# Substitutions in a minibinder against a Gemmatimonadaceae histidine kinase domain

The target was the signal transduction histidine kinase dimerisation/phosphoacceptor domain-containing protein from Gemmatimonadaceae bacterium.

Target sequence: MDQSSNRAKLAEVRHTLNNPLTALLTEAQLLQLEELPDEQKQSVDRIVELCRRTIDAVKQLDNILLTE

Starting binder sequence: SKEDAEFIAKVLEAIEEGESLEEQVEILKEGGQEGRQALLDYALEMEENNPISLLIPPAIAILLVAVISGDEDSEEFKEMYEKVTSLLSEALQ

Backbone model:
Amino acid sequence: MDQSSNRAKLAEVRHTLNNPLTALLTEAQLLQLEELPDEQKQSVDRIVELCRRTIDAVKQLDNILLTE
Amino acid sequence: SKEDAEFIAKVLEAIEEGESLEEQVEILKEGGQEGRQALLDYALEMEENNPISLLIPPAIAILLVAVISGDEDSEEFKEMYEKVTSLLSEALQ
Repeated sequence: MDQSSNRAKLAEVRHTLNNPLTALLTEAQLLQLEELPDEQKQSVDRIVELCRRTIDAVKQLDNILLTE
Repeated sequence: SKEDAEFIAKVLEAIEEGESLEEQVEILKEGGQEGRQALLDYALEMEENNPISLLIPPAIAILLVAVISGDEDSEEFKEMYEKVTSLLSEALQ
């Protein structure tokens, strides 16, 4: 019966990452409001995209385990 | 490029070895703007389909934000990074 152990481990991973990733997204969005050189502005926009994709990917990991 | 790939490999190795946020930020600074752009491209193109590939992009994101914001000494950023790298260390076992 490894499903309940894997579910608990996945829930721990998601819980552990969700708050840091949300805080990181907020920090990146605050950087978007600063006066940065154009190249850094473009990088920050792409970092915001990366944060959003990662948050979504962590949520989808939970879905993979639920299909068992 | 070959130089970009070698830089990315160096960063990934340091992440997997559990180097501190401050040490990793120094590595990212040594790579220059070109290296950091290549690292960002790598993270955005990574297929997140296993525990390792789910944890590498957030580690890279934390490092890149720390470089731009100058927050490598921030306890908040250190805690974020340690949480990600601790999970990565467990996944590598």

All structures and binding outcomes described here were predicted by computation, and none was measured.

## 1. Mutant P58L

P58, in binder helix 4, lay against target L21 and T54. With leucine there, the design was predicted to bind better and became the baseline. L58 contacted only L21, and some packing elsewhere disappeared, so the contacts did not explain the gain. Leucine may have suited the helix and its nonpolar neighbour better than proline.

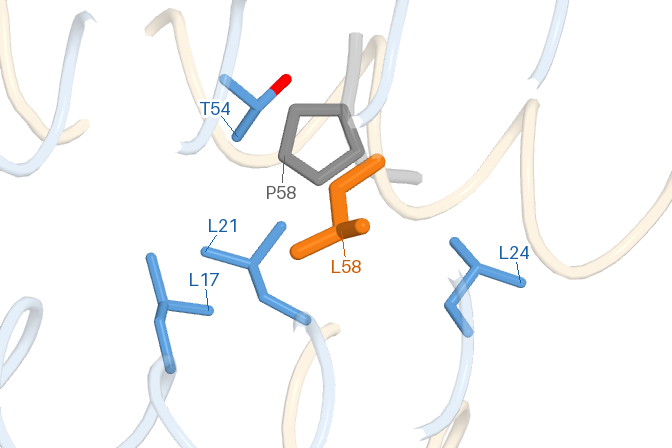
P58L with target L17, L21, L24 and T54, showing the old side chain in gray, the new in orange and target residues in blue. The close-ups each come from a single predicted structure, whose polar contacts are dashed; the text follows the consensus of the predictions, so the two can differ.

## 2. Mutant D41Y/L44H/P57V

In binder helix 3, D41 formed a salt bridge with target R46, while L44 touched R46 and L50 and made a backbone hydrogen bond to R53. P57, in helix 4, met target L50. Predicted binding was far worse. Y41 found no stable partner, H44 kept only the backbone bond, and V57 still reached L50. The lost salt bridge and packing were plausible causes, although no substitution was isolated.

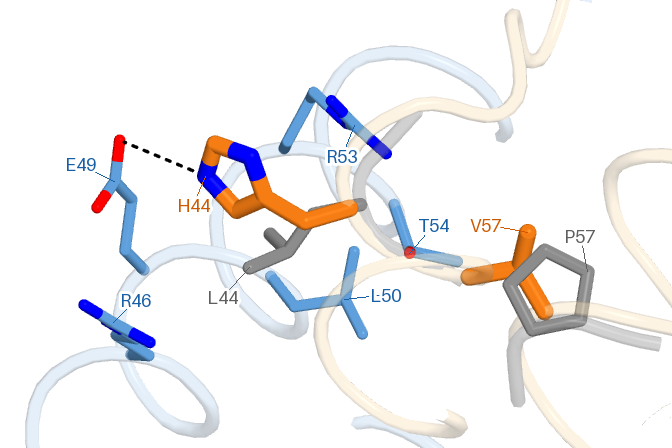
L44H and P57V with target R46, E49, L50, R53 and T54.

## 3. Mutant L44E

Binder L44 rested on target R46 and L50, with a backbone hydrogen bond to R53. Glutamate alone at this position was predicted to bind far worse. E44 paired with R46 but gave up its other contacts, and binder P57 also left L50. In this background, the new salt bridge apparently could not offset the disturbed packing around that leucine.

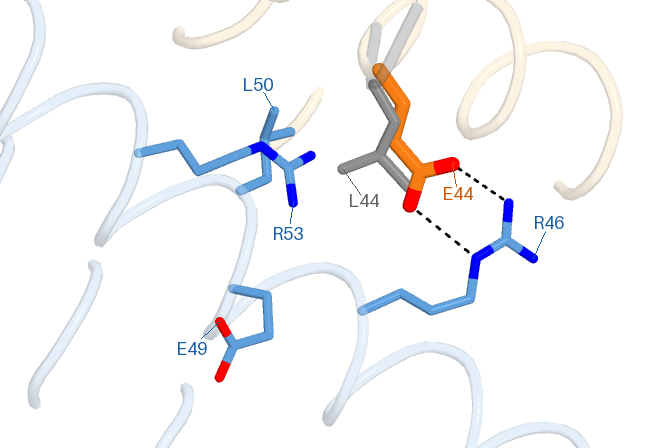
L44E with target R46, E49, L50 and R53.

## 4. Mutant A43D

A43, in binder helix 3, only grazed target L50. The aspartate mutant was predicted to bind far worse, and no reliable complex was obtained. A charge beside this hydrophobic patch was probably costly to bury.

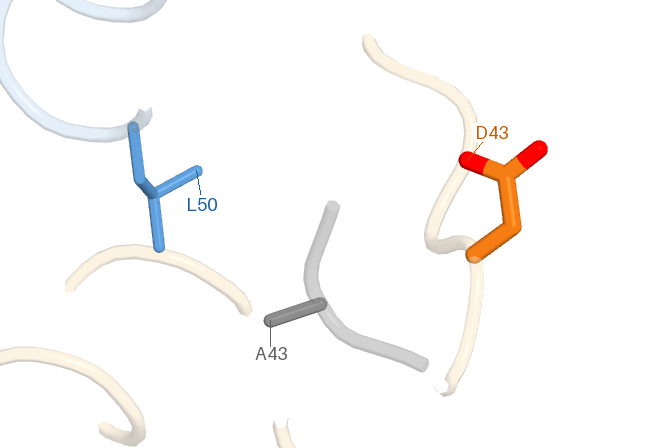
A43D near target L50, with the mutant superimposed on the earlier design's pose.

## 5. Mutant K83F

K83, in binder helix 5, leaned on target P20. Phenylalanine led to far worse predicted binding and left the placement of the binder uncertain. The rigid ring may have been too bulky for a site that accommodated a flexible lysine.

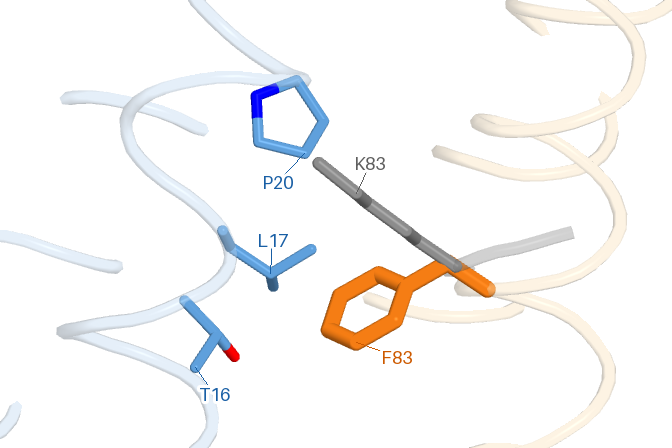
K83F with target T16, L17 and P20.

## 6. Mutant M80K

M80, also in binder helix 5, covered target P20, A23 and L24. This mutant was predicted to bind far worse, with no dependable docking arrangement. Lysine resembles methionine in length, but these nonpolar residues probably offered nothing to compensate its charge.

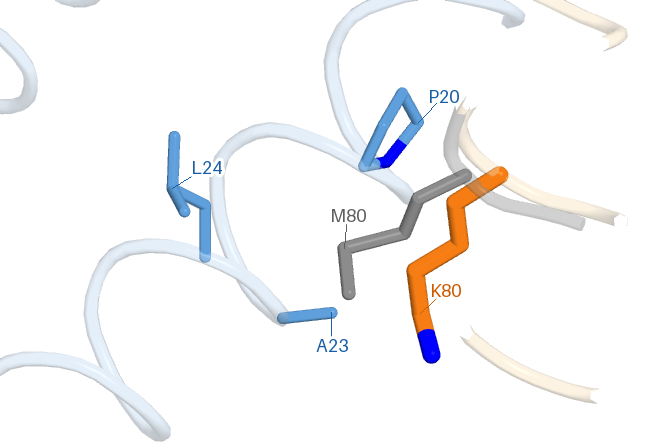
M80K with target P20, A23 and L24.

## 7. Mutant L40F

L40, in binder helix 3, nestled against target S43, R46 and I47. The prediction was for far worse binding, and the complex could not be modelled with confidence. Since phenylalanine is also hydrophobic, size or shape was the likelier problem.

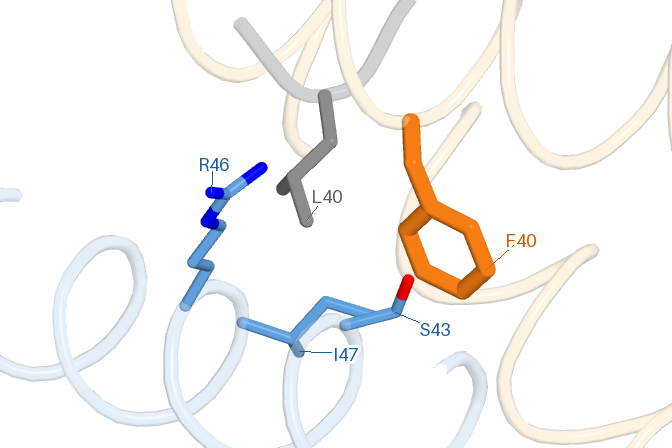
L40F with target S43, R46 and I47.

## 8. Mutant K83T

Binder K83, the lysine against target P20, was changed to threonine. The mutant was predicted to bind better, and K83T joined P58L in the baseline. T83 preserved the P20 contact, while binder L54 gained packing on target T54 and binder Q33 lost a hydrogen bond to target E39. Taken with K83F, this suggested that a compact, uncharged side chain fitted best beside the proline.

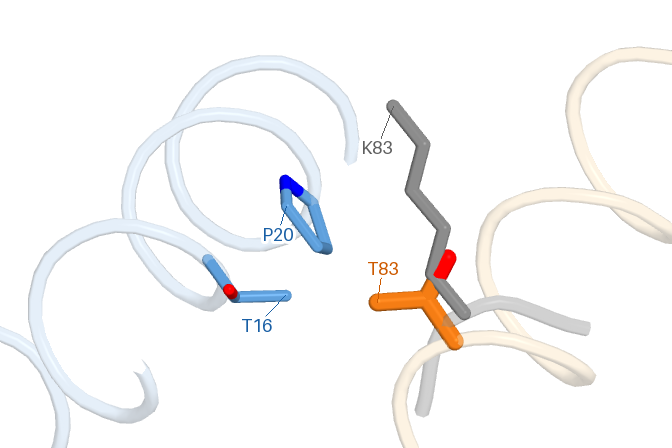
K83T with target T16 and P20.

## 9. Mutant D41W

Binder D41 was salt-bridged to target R46. Tryptophan in its place was predicted to bind worse. W41 lay against the arginine, but hydrogen bonds from binder Q37 to target S43 and from binder E48 to target T54 were lost. Aromatic packing seemed a poor replacement for charge pairing, consistent with the mutant containing D41Y.

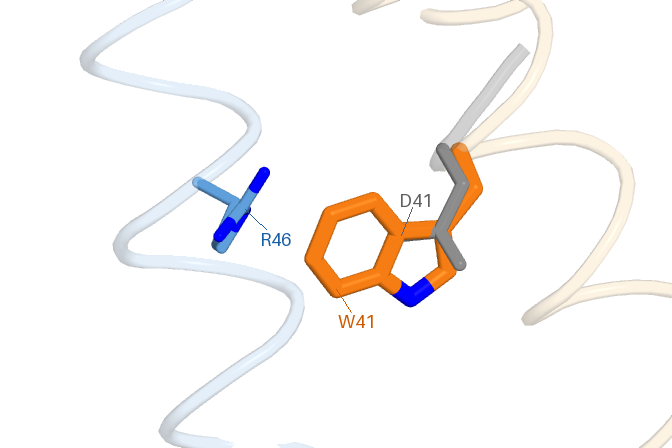
D41W with target R46.

## 10. Mutant E76Y

E76, in binder helix 5, sat close to the like charge of target E27. Predicted binding was worse with tyrosine. Y76 removed that apparent repulsion and touched A23 and E27, although binder E48 lost its hydrogen bond to the backbone of target T54. The local contacts did not account for the decline.

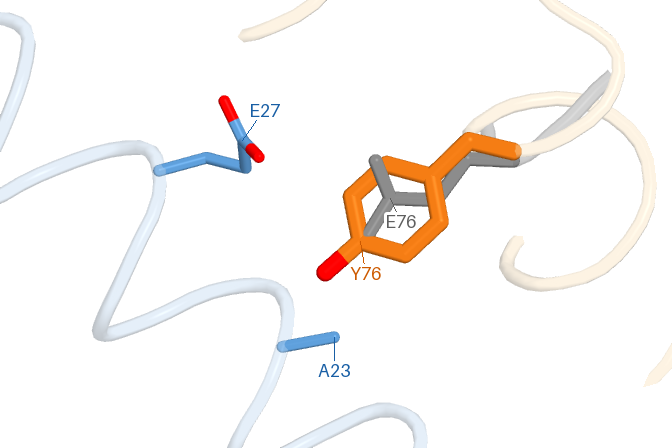
E76Y with target A23 and E27.

## 11. Mutant I62Y

I62, in binder helix 4, contacted target L24. The tyrosine mutant was predicted to bind far worse and had no trustworthy bound pose. A large ring with a polar tip probably did not fit this aliphatic part of the interface.

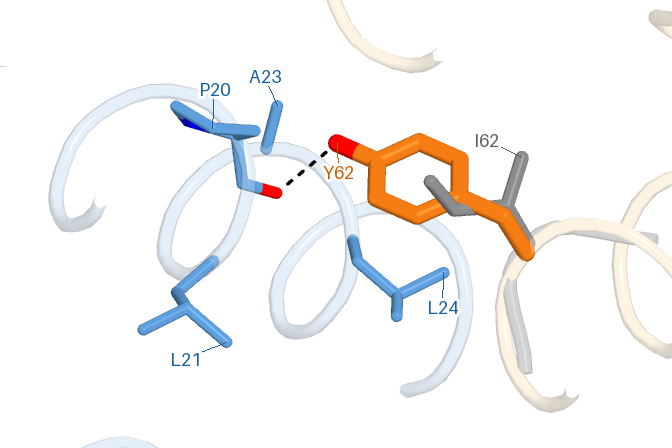
I62Y with target P20, L21, A23 and L24.

## 12. Mutant L87H

L87, in binder helix 5, spanned target V13, T16 and L17. Histidine gave far worse predicted binding. H87 hydrogen-bonded to T16 but abandoned the leucine's packing, and binder E48 detached from target T54. Neither the new bond nor a salt bridge between binder E47 and target R53 appeared to make up for the lost hydrophobic contact.

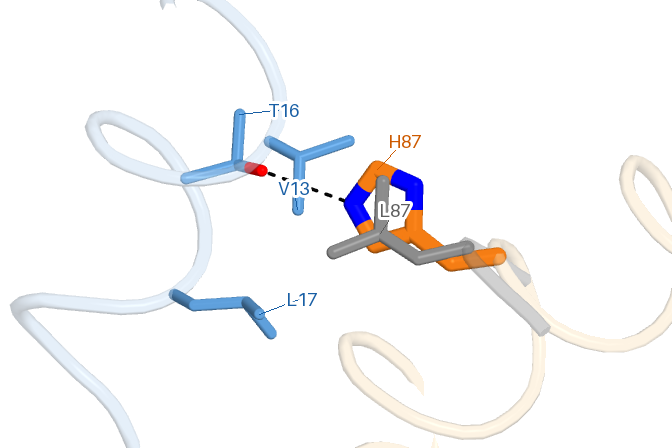
L87H with target V13, T16 and L17.

## 13. Mutant P57T/L64H/L87V

In binder helix 4, P57 touched target L50 and L64 touched target I47, while binder L87 covered target V13, T16 and L17. Together, the substitutions were predicted to bind far worse. T57 and H64 retained their partners, V87 reached only V13, and binder E48 left target T54. Either added polarity on a hydrophobic face or the shorter side chain at 87 could have been responsible.

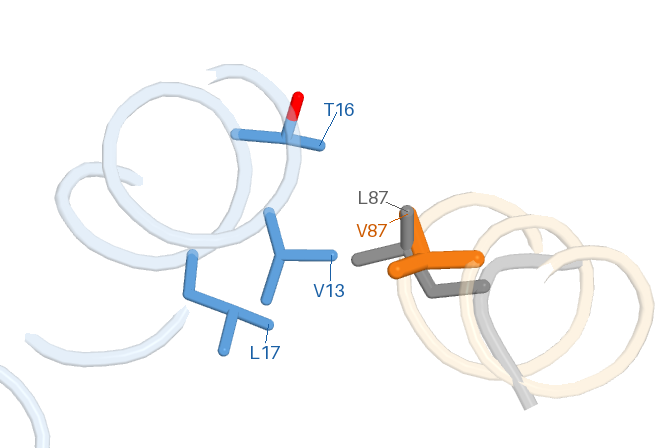
L87V with target V13, T16 and L17.

## 14. Mutant L54V

L54, in binder helix 4, sat on target T54, A57 and V58. Shortening it to valine made predicted binding worse. V54 merely brushed those residues and target L61, suggesting that leucine's reach was needed to fill the site.

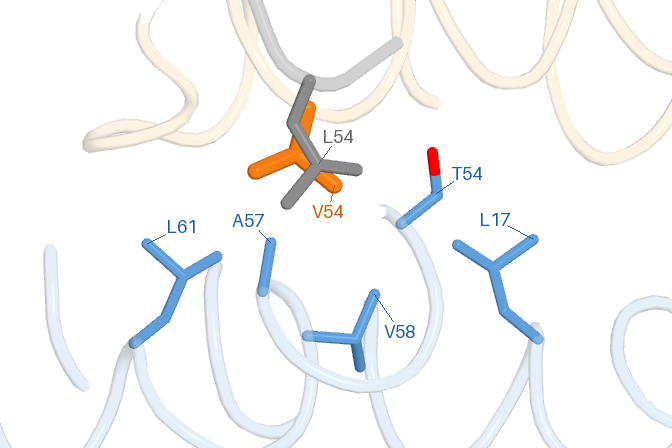
L54V with target L17, T54, A57, V58 and L61.

## 15. Mutant L44E/P51L/A61L

Binder L44 contacted target R46, L50 and R53. In binder helix 4, P51 had no persistent partner, and A61 only skimmed target L24, I47 and L50. The combination was predicted to bind better, and all three substitutions entered the baseline.

E44 formed a salt bridge with R46 and, unlike in mutant 3, also packed against L50. Binder L51 lightly touched target V13 and L61, while binder L61 settled against target I47, L50 and C51. Fuller hydrophobic packing may have made the glutamate tolerable, but neither leucine was tested alone. A substitution unfavourable by itself thus formed part of a favourable set.

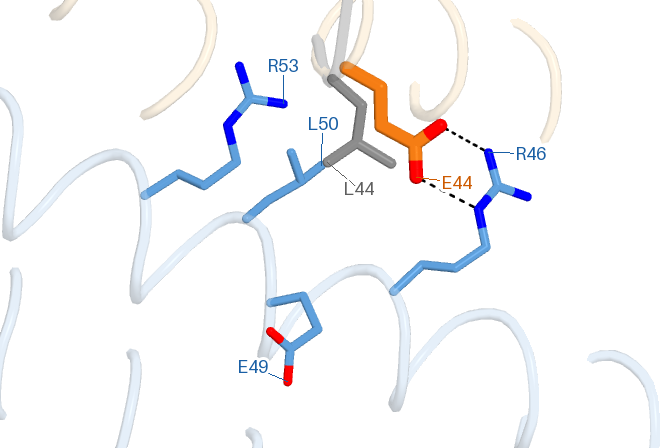
L44E with target R46, E49, L50 and R53.

## 16. Mutant E48L

E48, in a binder loop, packed against target T54 and hydrogen-bonded to it. The leucine mutant was predicted to bind about equally well and was not retained. L48 instead met target R53 and A57, while binder E44 lost contact with target L50. The new packing may have roughly balanced these losses.

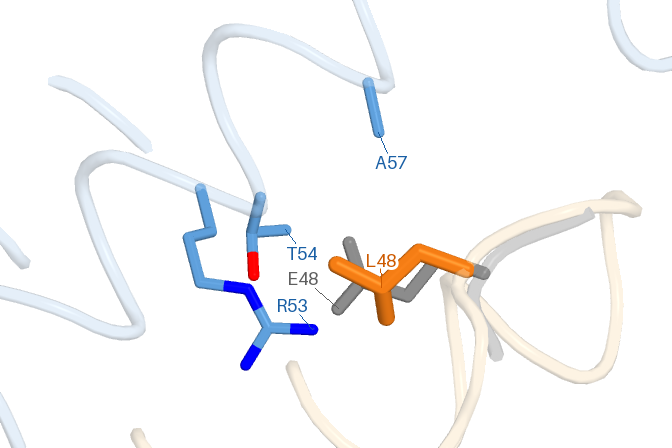
E48L with target R53, T54 and A57.

## 17. Mutant L51F

Binder L51 made only glancing contact with target V13 and L61. With phenylalanine, the design was predicted to bind far worse. F51 had no lasting target contact, and binder E48 and L54 both came away from target T54. The ring may have shifted this end of helix 4.

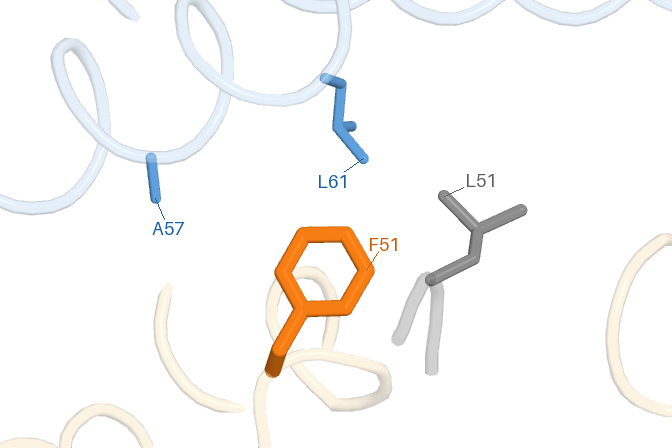
L51F with target A57 and L61, with the old binder superimposed on the new pose.

## 18. Mutant L55G/L61I/L87Q

Binder L55 touched target L17, binder L61 touched target I47, L50 and C51, and binder L87 touched target V13 and L17. Far worse binding was predicted for this set. G55 made no stable contact, I61 lay on L24 and L50, and Q87 met V13 and T16. Reduced cover on target L17 was a possible cause, despite a new contact from binder L58, as was glycine's tendency to destabilise helices. The individual effects could not be separated.

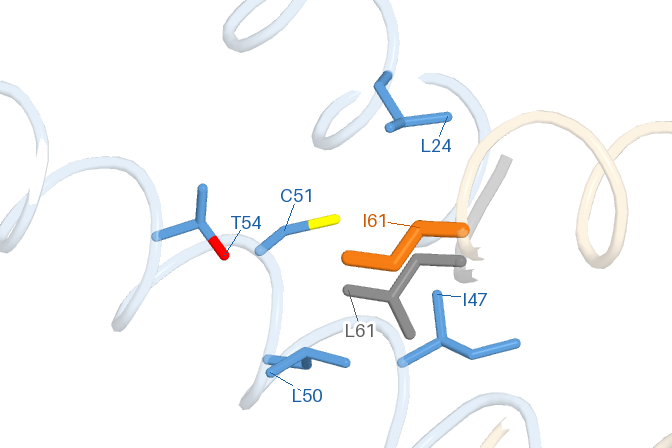
L61I with target L24, I47, L50, C51 and T54.

## 19. Mutant L54R

Binder L54 was seated on target T54, A57 and V58. The arginine mutant was predicted to bind far worse. R54 held only A57, and binder E44 and E48 lost their contacts with target L50 and T54, respectively. As with valine, incomplete filling of the site was a likely reason, here compounded by charge.

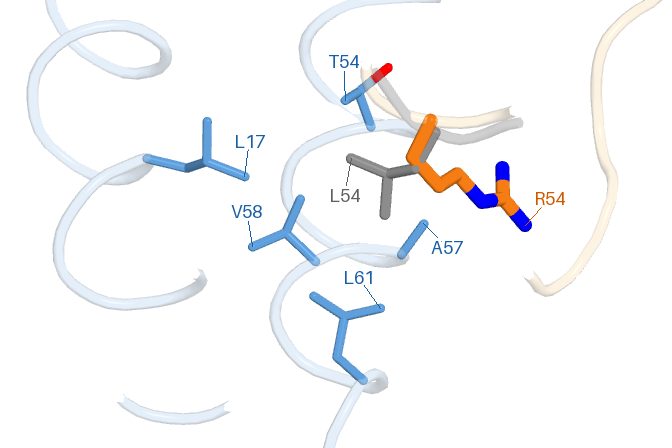
L54R with target L17, T54, A57, V58 and L61.

## Final design and preferences of the target

Mutant 15 was the best design, carrying L44E/P51L/P58L/A61L/K83T. It was predicted to bind far better than the starting binder, with a confidently modelled interface.

Final binder sequence: SKEDAEFIAKVLEAIEEGESLEEQVEILKEGGQEGRQALLDYAEEMEENNLISLLIPLAILILLVAVISGDEDSEEFKEMYETVTSLLSEALQ

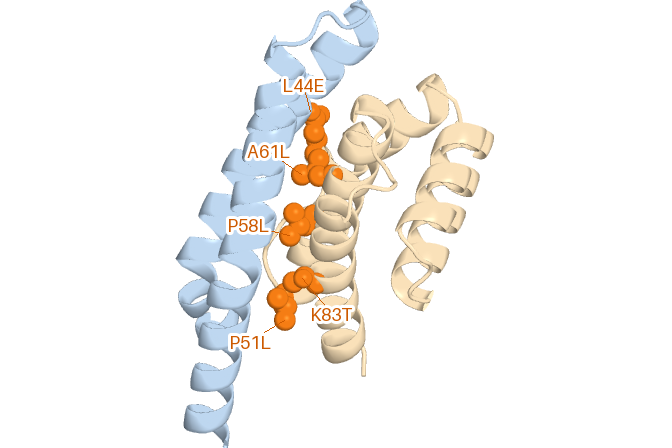
The final complex, with the target in pale blue, the binder in pale orange and side chains that differ from the start as orange spheres.

The predictions favoured aliphatic side chains across the target's hydrophobic helical face. Binder L40, L61 and L64 gathered around target I47, with L61 also reaching L50 and C51. Binder L58 met target L21, binder I62, V65 and M80 covered target L24, and binder L55 and L87 covered target L17. Leucine at binder position 54 was preferred against target T54, A57 and V58, and the compact threonine at 83 against target P20.

Among polar contacts, the predictions favoured keeping binder D41 paired with target R46, which binder Q37 also hydrogen-bonded. Glutamate at 44 joined this cluster but was favourable only in the mutant that included P51L/A61L. Binder position 48 accepted either glutamate or leucine.

The predictions argued against aromatic residues at binder positions 40, 41, 51, 62, 76 and 83, introduced charges at 43, 54 and 80, valine at 54 and histidine at 87. An added hydrogen bond or salt bridge generally did not rescue predicted binding when well-fitted hydrophobic packing was lost.